Antibody Fv designs against an Hpt domain-containing protein from Rhodobacterales

A phenylalanine stands out at this site, part of a hydrophobic patch on a helical surface otherwise rich in glutamate and aspartate. The target is an Hpt domain-containing protein from Rhodobacterales, and the sequence used may be just one domain of it. All structures and outcomes here reflect how a structure prediction model sees the interface, and none comes from the lab.

Target sequence: MIDWNRIRELRDEIGAEDFAEVAEMFVSEVDSSIDALRGGPDMGTLAEDLHFLKGSALNLGFAELSNQCQQGETAARGGHPETVDVQSIVAVYDASRQEFLNSALVKGAA

Starting Fv: VH: EVQLVESGGGLVQPGGSLRLSCAASGFPIYYHAIHWVRQSPGKGLEWVARIYPSKGRIRYADSVKGRFTISADTSKNTAYLQMNSLRAEDTAIYYCSRFTYLLLGAFDYWGQGTLVTVSS VL: DIQMTQSPILLSASVGDRVTITCRASQDIIRWLAWYQQRTNGSPRLLIYSADKLQSGVPSRFSGSRSGTDFTLTISSLQPEDEADYYCQQHLGRLVTFGAGTKVEIK

The two are predicted to dock like this:
Amino acid sequence: MIDWNRIRELRDEIGAEDFAEVAEMFVSEVDSSIDALRGGPDMGTLAEDLHFLKGSALNLGFAELSNQCQQGETAARGGHPETVDVQSIVAVYDASRQEFLNSALVKGAA
Amino acid sequence: EVQLVESGGGLVQPGGSLRLSCAASGFPIYYHAIHWVRQSPGKGLEWVARIYPSKGRIRYADSVKGRFTISADTSKNTAYLQMNSLRAEDTAIYYCSRFTYLLLGAFDYWGQGTLVTVSS
Amino acid sequence: DIQMTQSPILLSASVGDRVTITCRASQDIIRWLAWYQQRTNGSPRLLIYSADKLQSGVPSRFSGSRSGTDFTLTISSLQPEDEADYYCQQHLGRLVTFGAGTKVEIK
Repeated sequence: MIDWNRIRELRDEIGAEDFAEVAEMFVSEVDSSIDALRGGPDMGTLAEDLHFLKGSALNLGFAELSNQCQQGETAARGGHPETVDVQSIVAVYDASRQEFLNSALVKGAA
Repeated sequence: EVQLVESGGGLVQPGGSLRLSCAASGFPIYYHAIHWVRQSPGKGLEWVARIYPSKGRIRYADSVKGRFTISADTSKNTAYLQMNSLRAEDTAIYYCSRFTYLLLGAFDYWGQGTLVTVSS
Repeated sequence: DIQMTQSPILLSASVGDRVTITCRASQDIIRWLAWYQQRTNGSPRLLIYSADKLQSGVPSRFSGSRSGTDFTLTISSLQPEDEADYYCQQHLGRLVTFGAGTKVEIK
């Protein structure tokens, strides 16, 4: 699930001419964080990692990813980092990423 | 721990060349924008160039276009700035820095800088 | 292109003072502004991003604000370690632009 109103705000702020390039760079940076989780989360830093990813997702309009990261952060701060469903977080991102990059807002601007 | 370490600075005559390196650790540069920013003695910060290795996207400041070349070797996690036809006004401390759009366009990590002096 | 006009160029203040530095953008950059600190012989350090968000590890005496195209960095109670140069930076156009800098001295 993507907050398309947030993404249109970003496009208007950045400008249509530059949006596709900036969108690719946003996604590349989130890919970096997601690939680190894919490679094995650090249970000692997971709460902070999810907090950062939540903020990144919110800025990009990846609403479902942000929600999943919030739930994981709460569990990790509550002393239960091992209960965080990292695979579900990664899967939500992969789906959101595909939908975003294939959208008219990203592809049409190029 | 994210770190950026610049190297390759030195004294060079006008018209000469130098190659700067920016060795990154704690993150893979493939995913991130790496920028060069320079600071002349007693002056402010001036953006020089950037590279996004995953897409091969490169931009230069007008002041260096045609003379400087930015590149990256992701297998060494290192970015480079090849500086040709150096001029006295290129004298500066050269920083490499990681740029992030996740913070709405900010440089979140900086190296220690490497001094380039262009003098006869 | 977007110019960033930073003021003052030099600010001399005492420990405990409230310090205010201003950047004005030549056009609307919304919230795409960051502030950096550079101590003598040091590298720049990110303080504030997105105009008013505090970077992790930065003391809470630092804050940022925006009013239209005017941006302000505030140090609520100046400390000895805050003696430094301060820069604003924007990236909403195609290029990165820095302000000319503000030197903050402890008197």

Binder residues are marked HC (heavy chain) or LC (light chain) and numbered sequentially along each chain. Unmarked residues belong to the target. Each round mutates the template, meaning the best design so far, and is compared with it.

Round 1. HC Phe99Asn and HC Leu102Thr, both in CDR-H3, rank worse, so the template stays. HC Leu102 lies against Phe26, Glu29, Phe52 and Ser56. Threonine keeps the Ser56 contact and makes backbone hydrogen bonds to Glu29 and Asn59, but no longer reaches either phenylalanine. HC position 99 only grazes Glu29 in both designs. Lost hydrophobic cover is a plausible cause, though hydrogen bonds from HC His32 to Ser32 and from LC Trp32 to Glu13 also disappear.

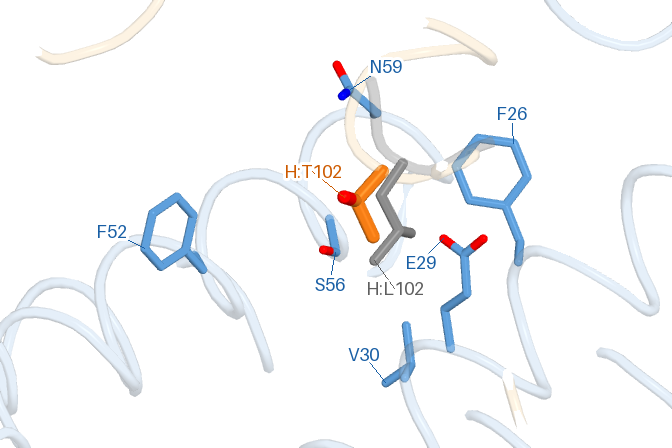
HC Leu102Thr near Phe26, Glu29, Phe52, Ser56 and Asn59, with the old side chain in gray, the new one in orange and target residues in blue. In every panel, a dashed line is a polar contact in that particular model; the discussion ignores those that don't recur across predictions.

Round 2. With HC Tyr31Pro in CDR-H1 and HC Leu104Ser in CDR-H3, the design falls far behind in the prediction and is dropped. HC Tyr31 rests along Ser28, Asp31, Ser32 and Asp35, hydrogen bonding to Asp35 and, through its backbone, to Ser28. HC Leu104 only brushes Phe26. The model cannot place the variant reliably. Proline removes a broad ring and constrains the loop, which could account for this, but the serine may contribute.

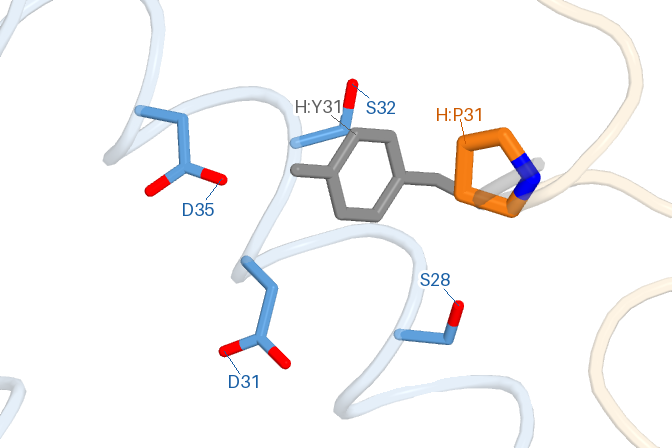
HC Tyr31Pro beside Ser28, Asp31, Ser32 and Asp35.

Round 3. HC Ser54Arg in CDR-H2, paired with HC Leu104Phe, ranks better and becomes the template. The arginine preserves the serine's hydrogen bond to Ser28 and adds a salt bridge to Asp31, despite coming close to the positive Arg97. HC Phe104 settles against Asn59, where the leucine had only marginal contact with Phe26. HC His32 also gains contact with Glu29, and HC Leu102 with Val30. Both larger side chains find new partners, so either may be responsible.

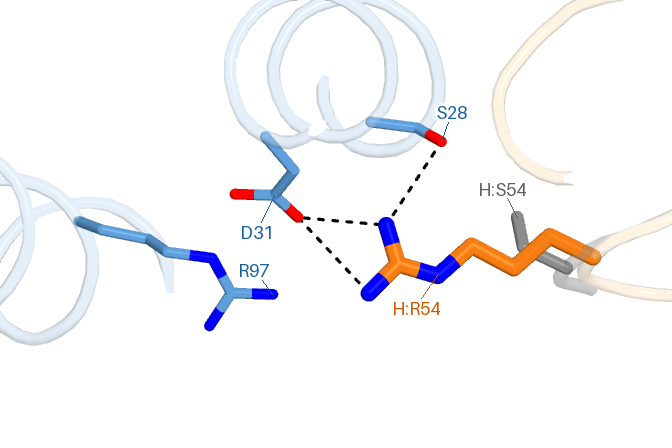
HC Ser54Arg with Ser28, Asp31 and Arg97.

Round 4. HC Arg50Gly in CDR-H2 and LC Arg94Ile in CDR-L3 come out behind, and neither is kept. The arginines form salt bridges with Glu21 and Asp18, respectively. Glycine makes no lasting contact, and isoleucine only skims Glu21. HC Arg57 picks up a bridge to Glu21, while LC Trp32 loses its bond to Glu13. Removing two positive charges probably weakens the match to this acidic stretch.

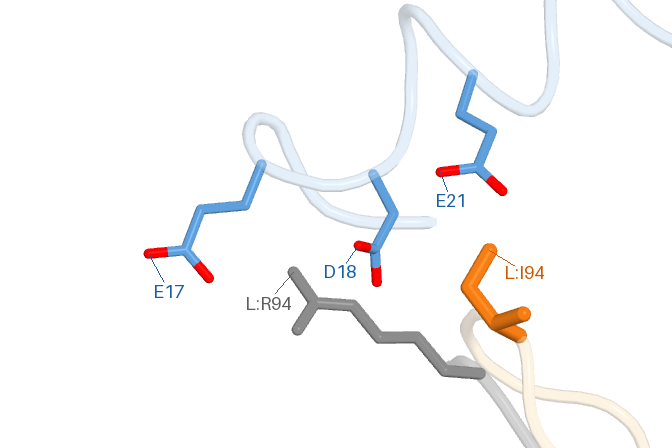
LC Arg94Ile near Glu17, Asp18 and Glu21.

Round 5. Combining HC Tyr31Trp with HC Arg57Glu in CDR-H2 gives a design that ranks worse than the template, which stands. Tryptophan covers Asp31, Ser32 and Asp35 and retains the backbone bond to Ser28, but lacks tyrosine's hydrogen bond to Asp35. HC Glu57 replaces a salt bridge to Glu24 with a negative charge close to both Glu21 and Glu24. Repulsion and the missing bond are both credible costs.

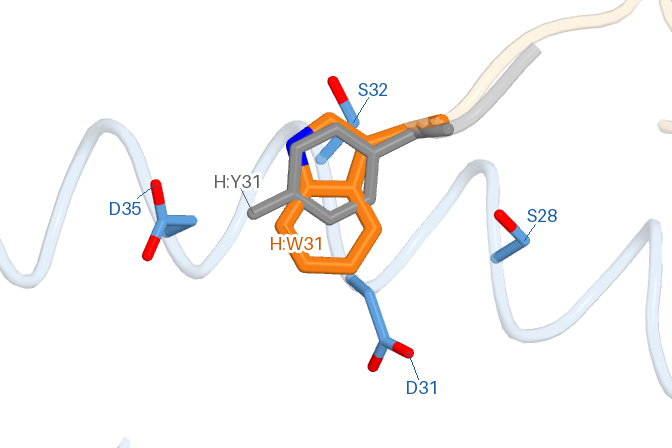
HC Tyr31Trp alongside Ser28, Asp31, Ser32 and Asp35.

Round 6. HC Tyr31Glu with HC Arg54His ranks far worse and is set aside. No dependable binding pose emerges, so the new contacts are unknown. In the template's geometry, the glutamate would face Asp31 and Asp35, and a mostly neutral histidine would be a poor substitute in the salt bridge to Asp31. The pair likely suits this acidic end of the helix badly.

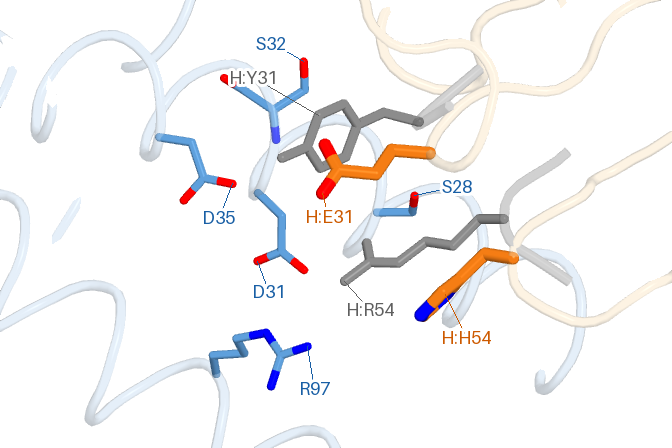
HC Tyr31Glu and HC Arg54His with Ser28, Asp31, Ser32, Asp35 and Arg97.

Round 7. The neighboring mutations HC Tyr31His and HC His32Asn come out behind in the prediction, leaving the template as it is. HC His31 hydrogen bonds to Ser28 and touches Ser32, but reaches neither Asp31 nor Asp35. HC Asn32 gives up the old histidine's packing and hydrogen bond at Ser32 and hardly meets Glu29. Extra bonds to Ser28 apparently cannot make up for the smaller footprint.

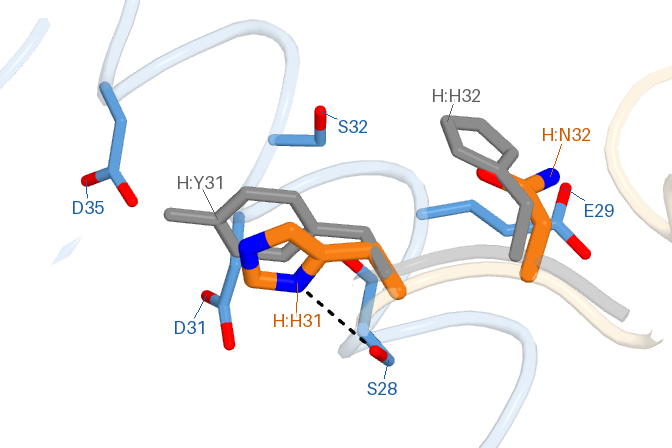
HC Tyr31His and HC His32Asn near Ser28, Glu29, Asp31, Ser32 and Asp35.

Round 8. HC Tyr31Trp, this time with HC Tyr101Phe in CDR-H3, ranks worse and is not adopted. HC Phe101 reproduces the tyrosine's contacts, lying on Val22, Met25 and Phe26 with a backbone bond to Glu29. HC Trp31 again lacks the hydrogen bond to Asp35. That makes the tryptophan the likelier cause, although it is not tested alone.

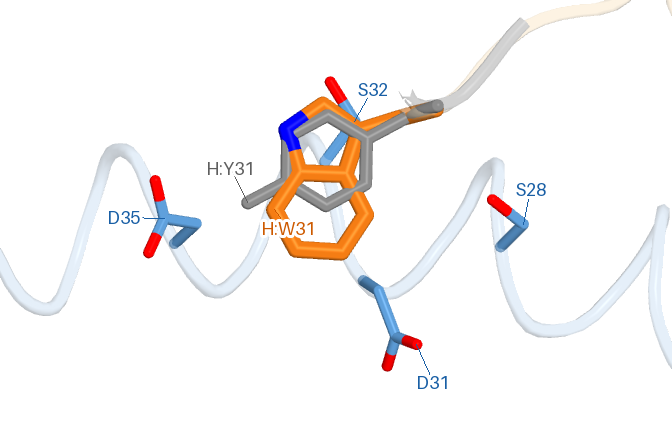
HC Tyr31Trp with Ser28, Asp31, Ser32 and Asp35.

Round 9. Two CDR-H2 mutations, HC Arg54Glu and HC Arg59Gly, put the design behind the template, and both are discarded. HC Glu54 still bonds to Ser28, but now sets a negative charge beside Asp31. Glycine loses the salt bridge from HC Arg59 to Glu21, and the one from HC Arg50 goes too, while HC Arg57 gains a bridge there. The cost may come from repulsion at Asp31, poorer pairing at Glu21, or both.

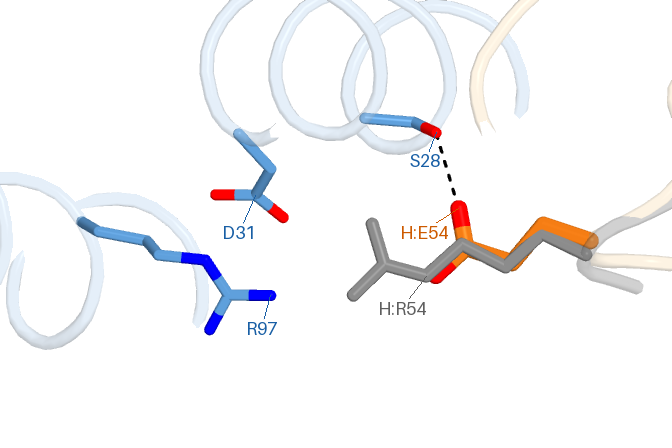
HC Arg54Glu near Ser28, Asp31 and Arg97.

Round 10. HC Phe99Tyr and HC Tyr101Gln rank far worse, and the template is unchanged. The prediction finds no trustworthy arrangement for the complex. HC Phe99 has little contact with the target, whereas HC Tyr101 covers Val22, Met25 and Phe26. Placing a polar amide on that nonpolar patch is the more probable problem.

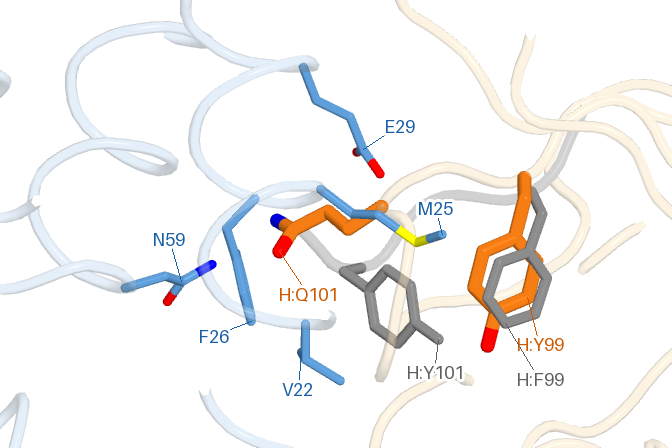
HC Tyr101Gln and HC Phe99Tyr, laid onto the template's pose, near Val22, Met25, Phe26, Glu29 and Asn59.

Round 11. HC Tyr52Phe in CDR-H2 and HC Arg54Asp come out about level with the template, which is retained. HC Phe52 loses the tyrosine's hydrogen bond to Ser28, but still lies on Met25 and Ser28 and adds Glu24. HC Asp54 keeps its own bond to Ser28 and loses the bridge to Asp31. Being shorter than glutamate, it seems to avoid crowding Asp31, and the like-charge approach to Arg97 is gone. A positive charge at HC position 54 thus looks optional, unless the phenylalanine is compensating.

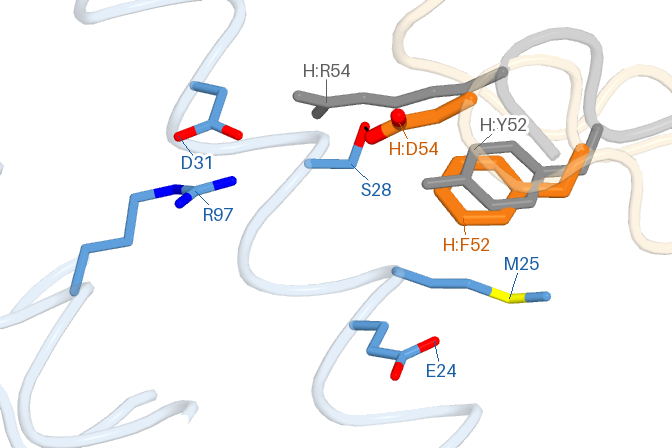
HC Tyr52Phe and HC Arg54Asp with Glu24, Met25, Ser28, Asp31 and Arg97.

Round 12. The pairing of HC Tyr31Thr with HC Thr100Arg in CDR-H3 ranks worse and goes no further. HC Arg100 turns a hydrogen bond with Glu29 into a salt bridge with added packing. HC Thr31, however, touches only Ser28, and HC His32 loses its bond to Ser32. The loss of tyrosine's reach probably outweighs any benefit from the new charge.

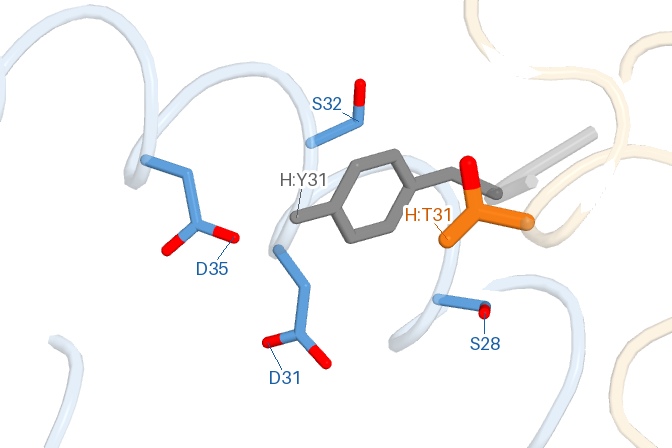
HC Tyr31Thr beside Ser28, Asp31, Ser32 and Asp35.

Round 13. HC Phe99Tyr with HC Tyr101Leu ranks about the same, so the template holds. Leucine maintains the contacts with Val22, Met25 and Phe26 and the backbone bond to Glu29. HC Tyr99 now leans on Met25, while HC Leu102 loses Val30. This design differs from that of round 10 only in having leucine for glutamine, which pins that large drop on the glutamine. HC position 101 appears to need hydrophobic bulk, with or without a ring.

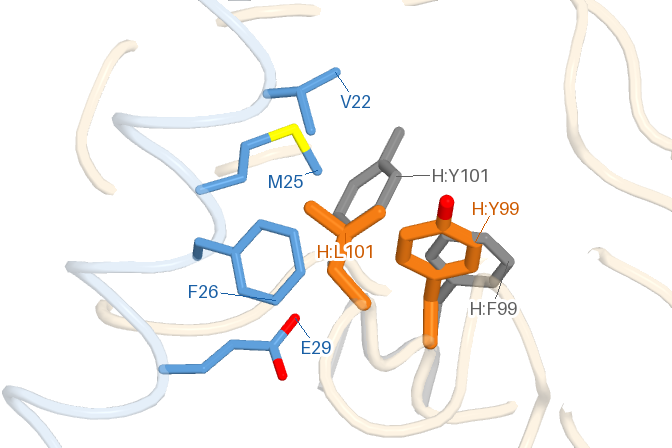
HC Tyr101Leu and HC Phe99Tyr near Val22, Met25, Phe26 and Glu29.

Round 14. HC Tyr52Leu and LC Leu92Lys in CDR-L3 come out ahead, and the template takes on both. HC Leu52 stays on Met25 and trades Ser28, hydrogen bond included, for packing against Glu21, which HC Arg57 gives up. LC Leu92 only brushes Glu13 and Ile14, and the lysine only Glu13. The contacts do not explain the gain well, though an added positive charge may suit the acidic surroundings.

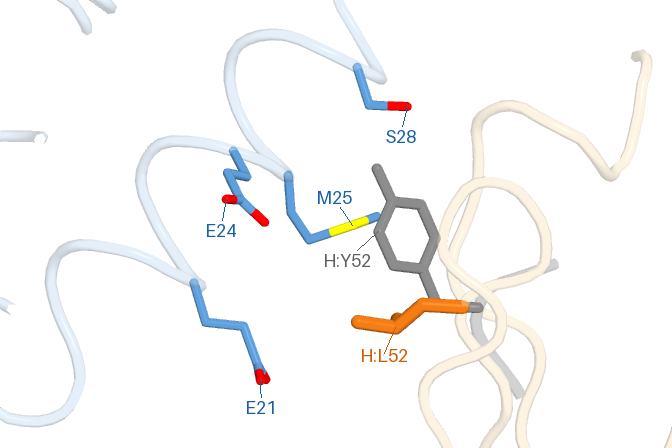
HC Tyr52Leu with Glu21, Glu24, Met25 and Ser28.

Round 15. With HC His32Phe and HC Thr100Val, the design ranks better and replaces the template. HC Phe32 packs against Glu29 and Ser32 as the histidine did, without the hydrogen bond to Ser32. HC Val100 likewise drops the bond to Glu29 and scarcely touches it. HC Leu102 gains a backbone bond to Glu29, but loses Val30, Phe52 and its bond to Asn59. Nonpolar side chains may be cheaper to bury here, but the contacts offer no clear explanation.

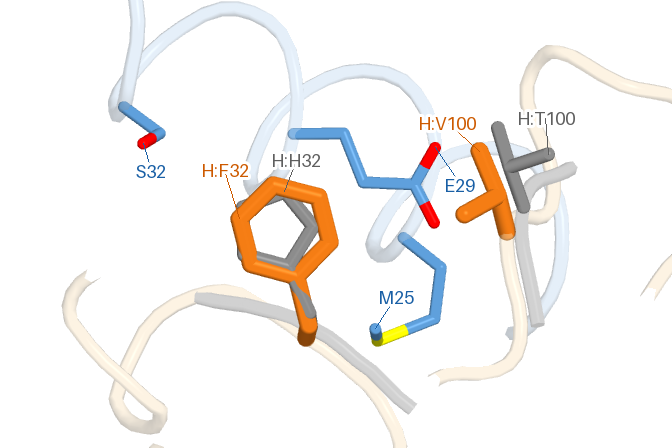
HC His32Phe and HC Thr100Val near Met25, Glu29 and Ser32.

The round 15 design is the best overall, ranking far better than the start with a confidently predicted interface. It carries HC His32Phe, HC Tyr52Leu, HC Ser54Arg, HC Thr100Val, HC Leu104Phe and LC Leu92Lys.

Final Fv: VH: EVQLVESGGGLVQPGGSLRLSCAASGFPIYYFAIHWVRQSPGKGLEWVARILPRKGRIRYADSVKGRFTISADTSKNTAYLQMNSLRAEDTAIYYCSRFVYLLFGAFDYWGQGTLVTVSS VL: DIQMTQSPILLSASVGDRVTITCRASQDIIRWLAWYQQRTNGSPRLLIYSADKLQSGVPSRFSGSRSGTDFTLTISSLQPEDEADYYCQQHKGRLVTFGAGTKVEIK

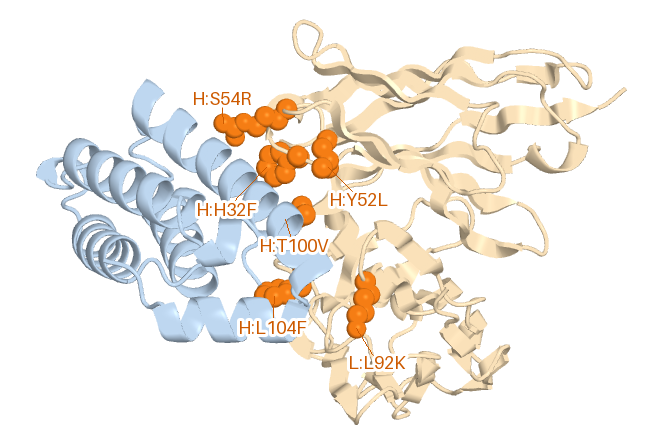
The whole final complex, with the target in pale blue, the binder in pale orange and side chains that differ from the start as orange spheres.

The predictions favor a hydrophobic center flanked by positive charge, though paired mutations leave most individual contributions uncertain. Val22, Met25 and Phe26 call for nonpolar bulk: tyrosine or leucine at HC position 101, supported by HC Leu102, HC Leu52 and LC Trp32. HC Tyr31 spans Ser28 to Asp35 and bonds to the latter, and every design that replaces it ranks lower. Beside it, HC Phe32 and HC Val100 together are preferred to the original polar pair, and HC Phe104 rests on Asn59.

Around that center, the best design pairs LC Arg31 with Glu13, LC Arg94 with Asp18, HC Arg50 with Glu21 and HC Arg57 with Glu24. HC Arg54 pairs with Asp31, though that bridge looks dispensable. The predictions argue against glutamine at HC position 101, shrinking HC Tyr31 or HC Leu102, stripping the arginines that face Asp18 and Glu21, and pointing glutamates at the target's acidic residues.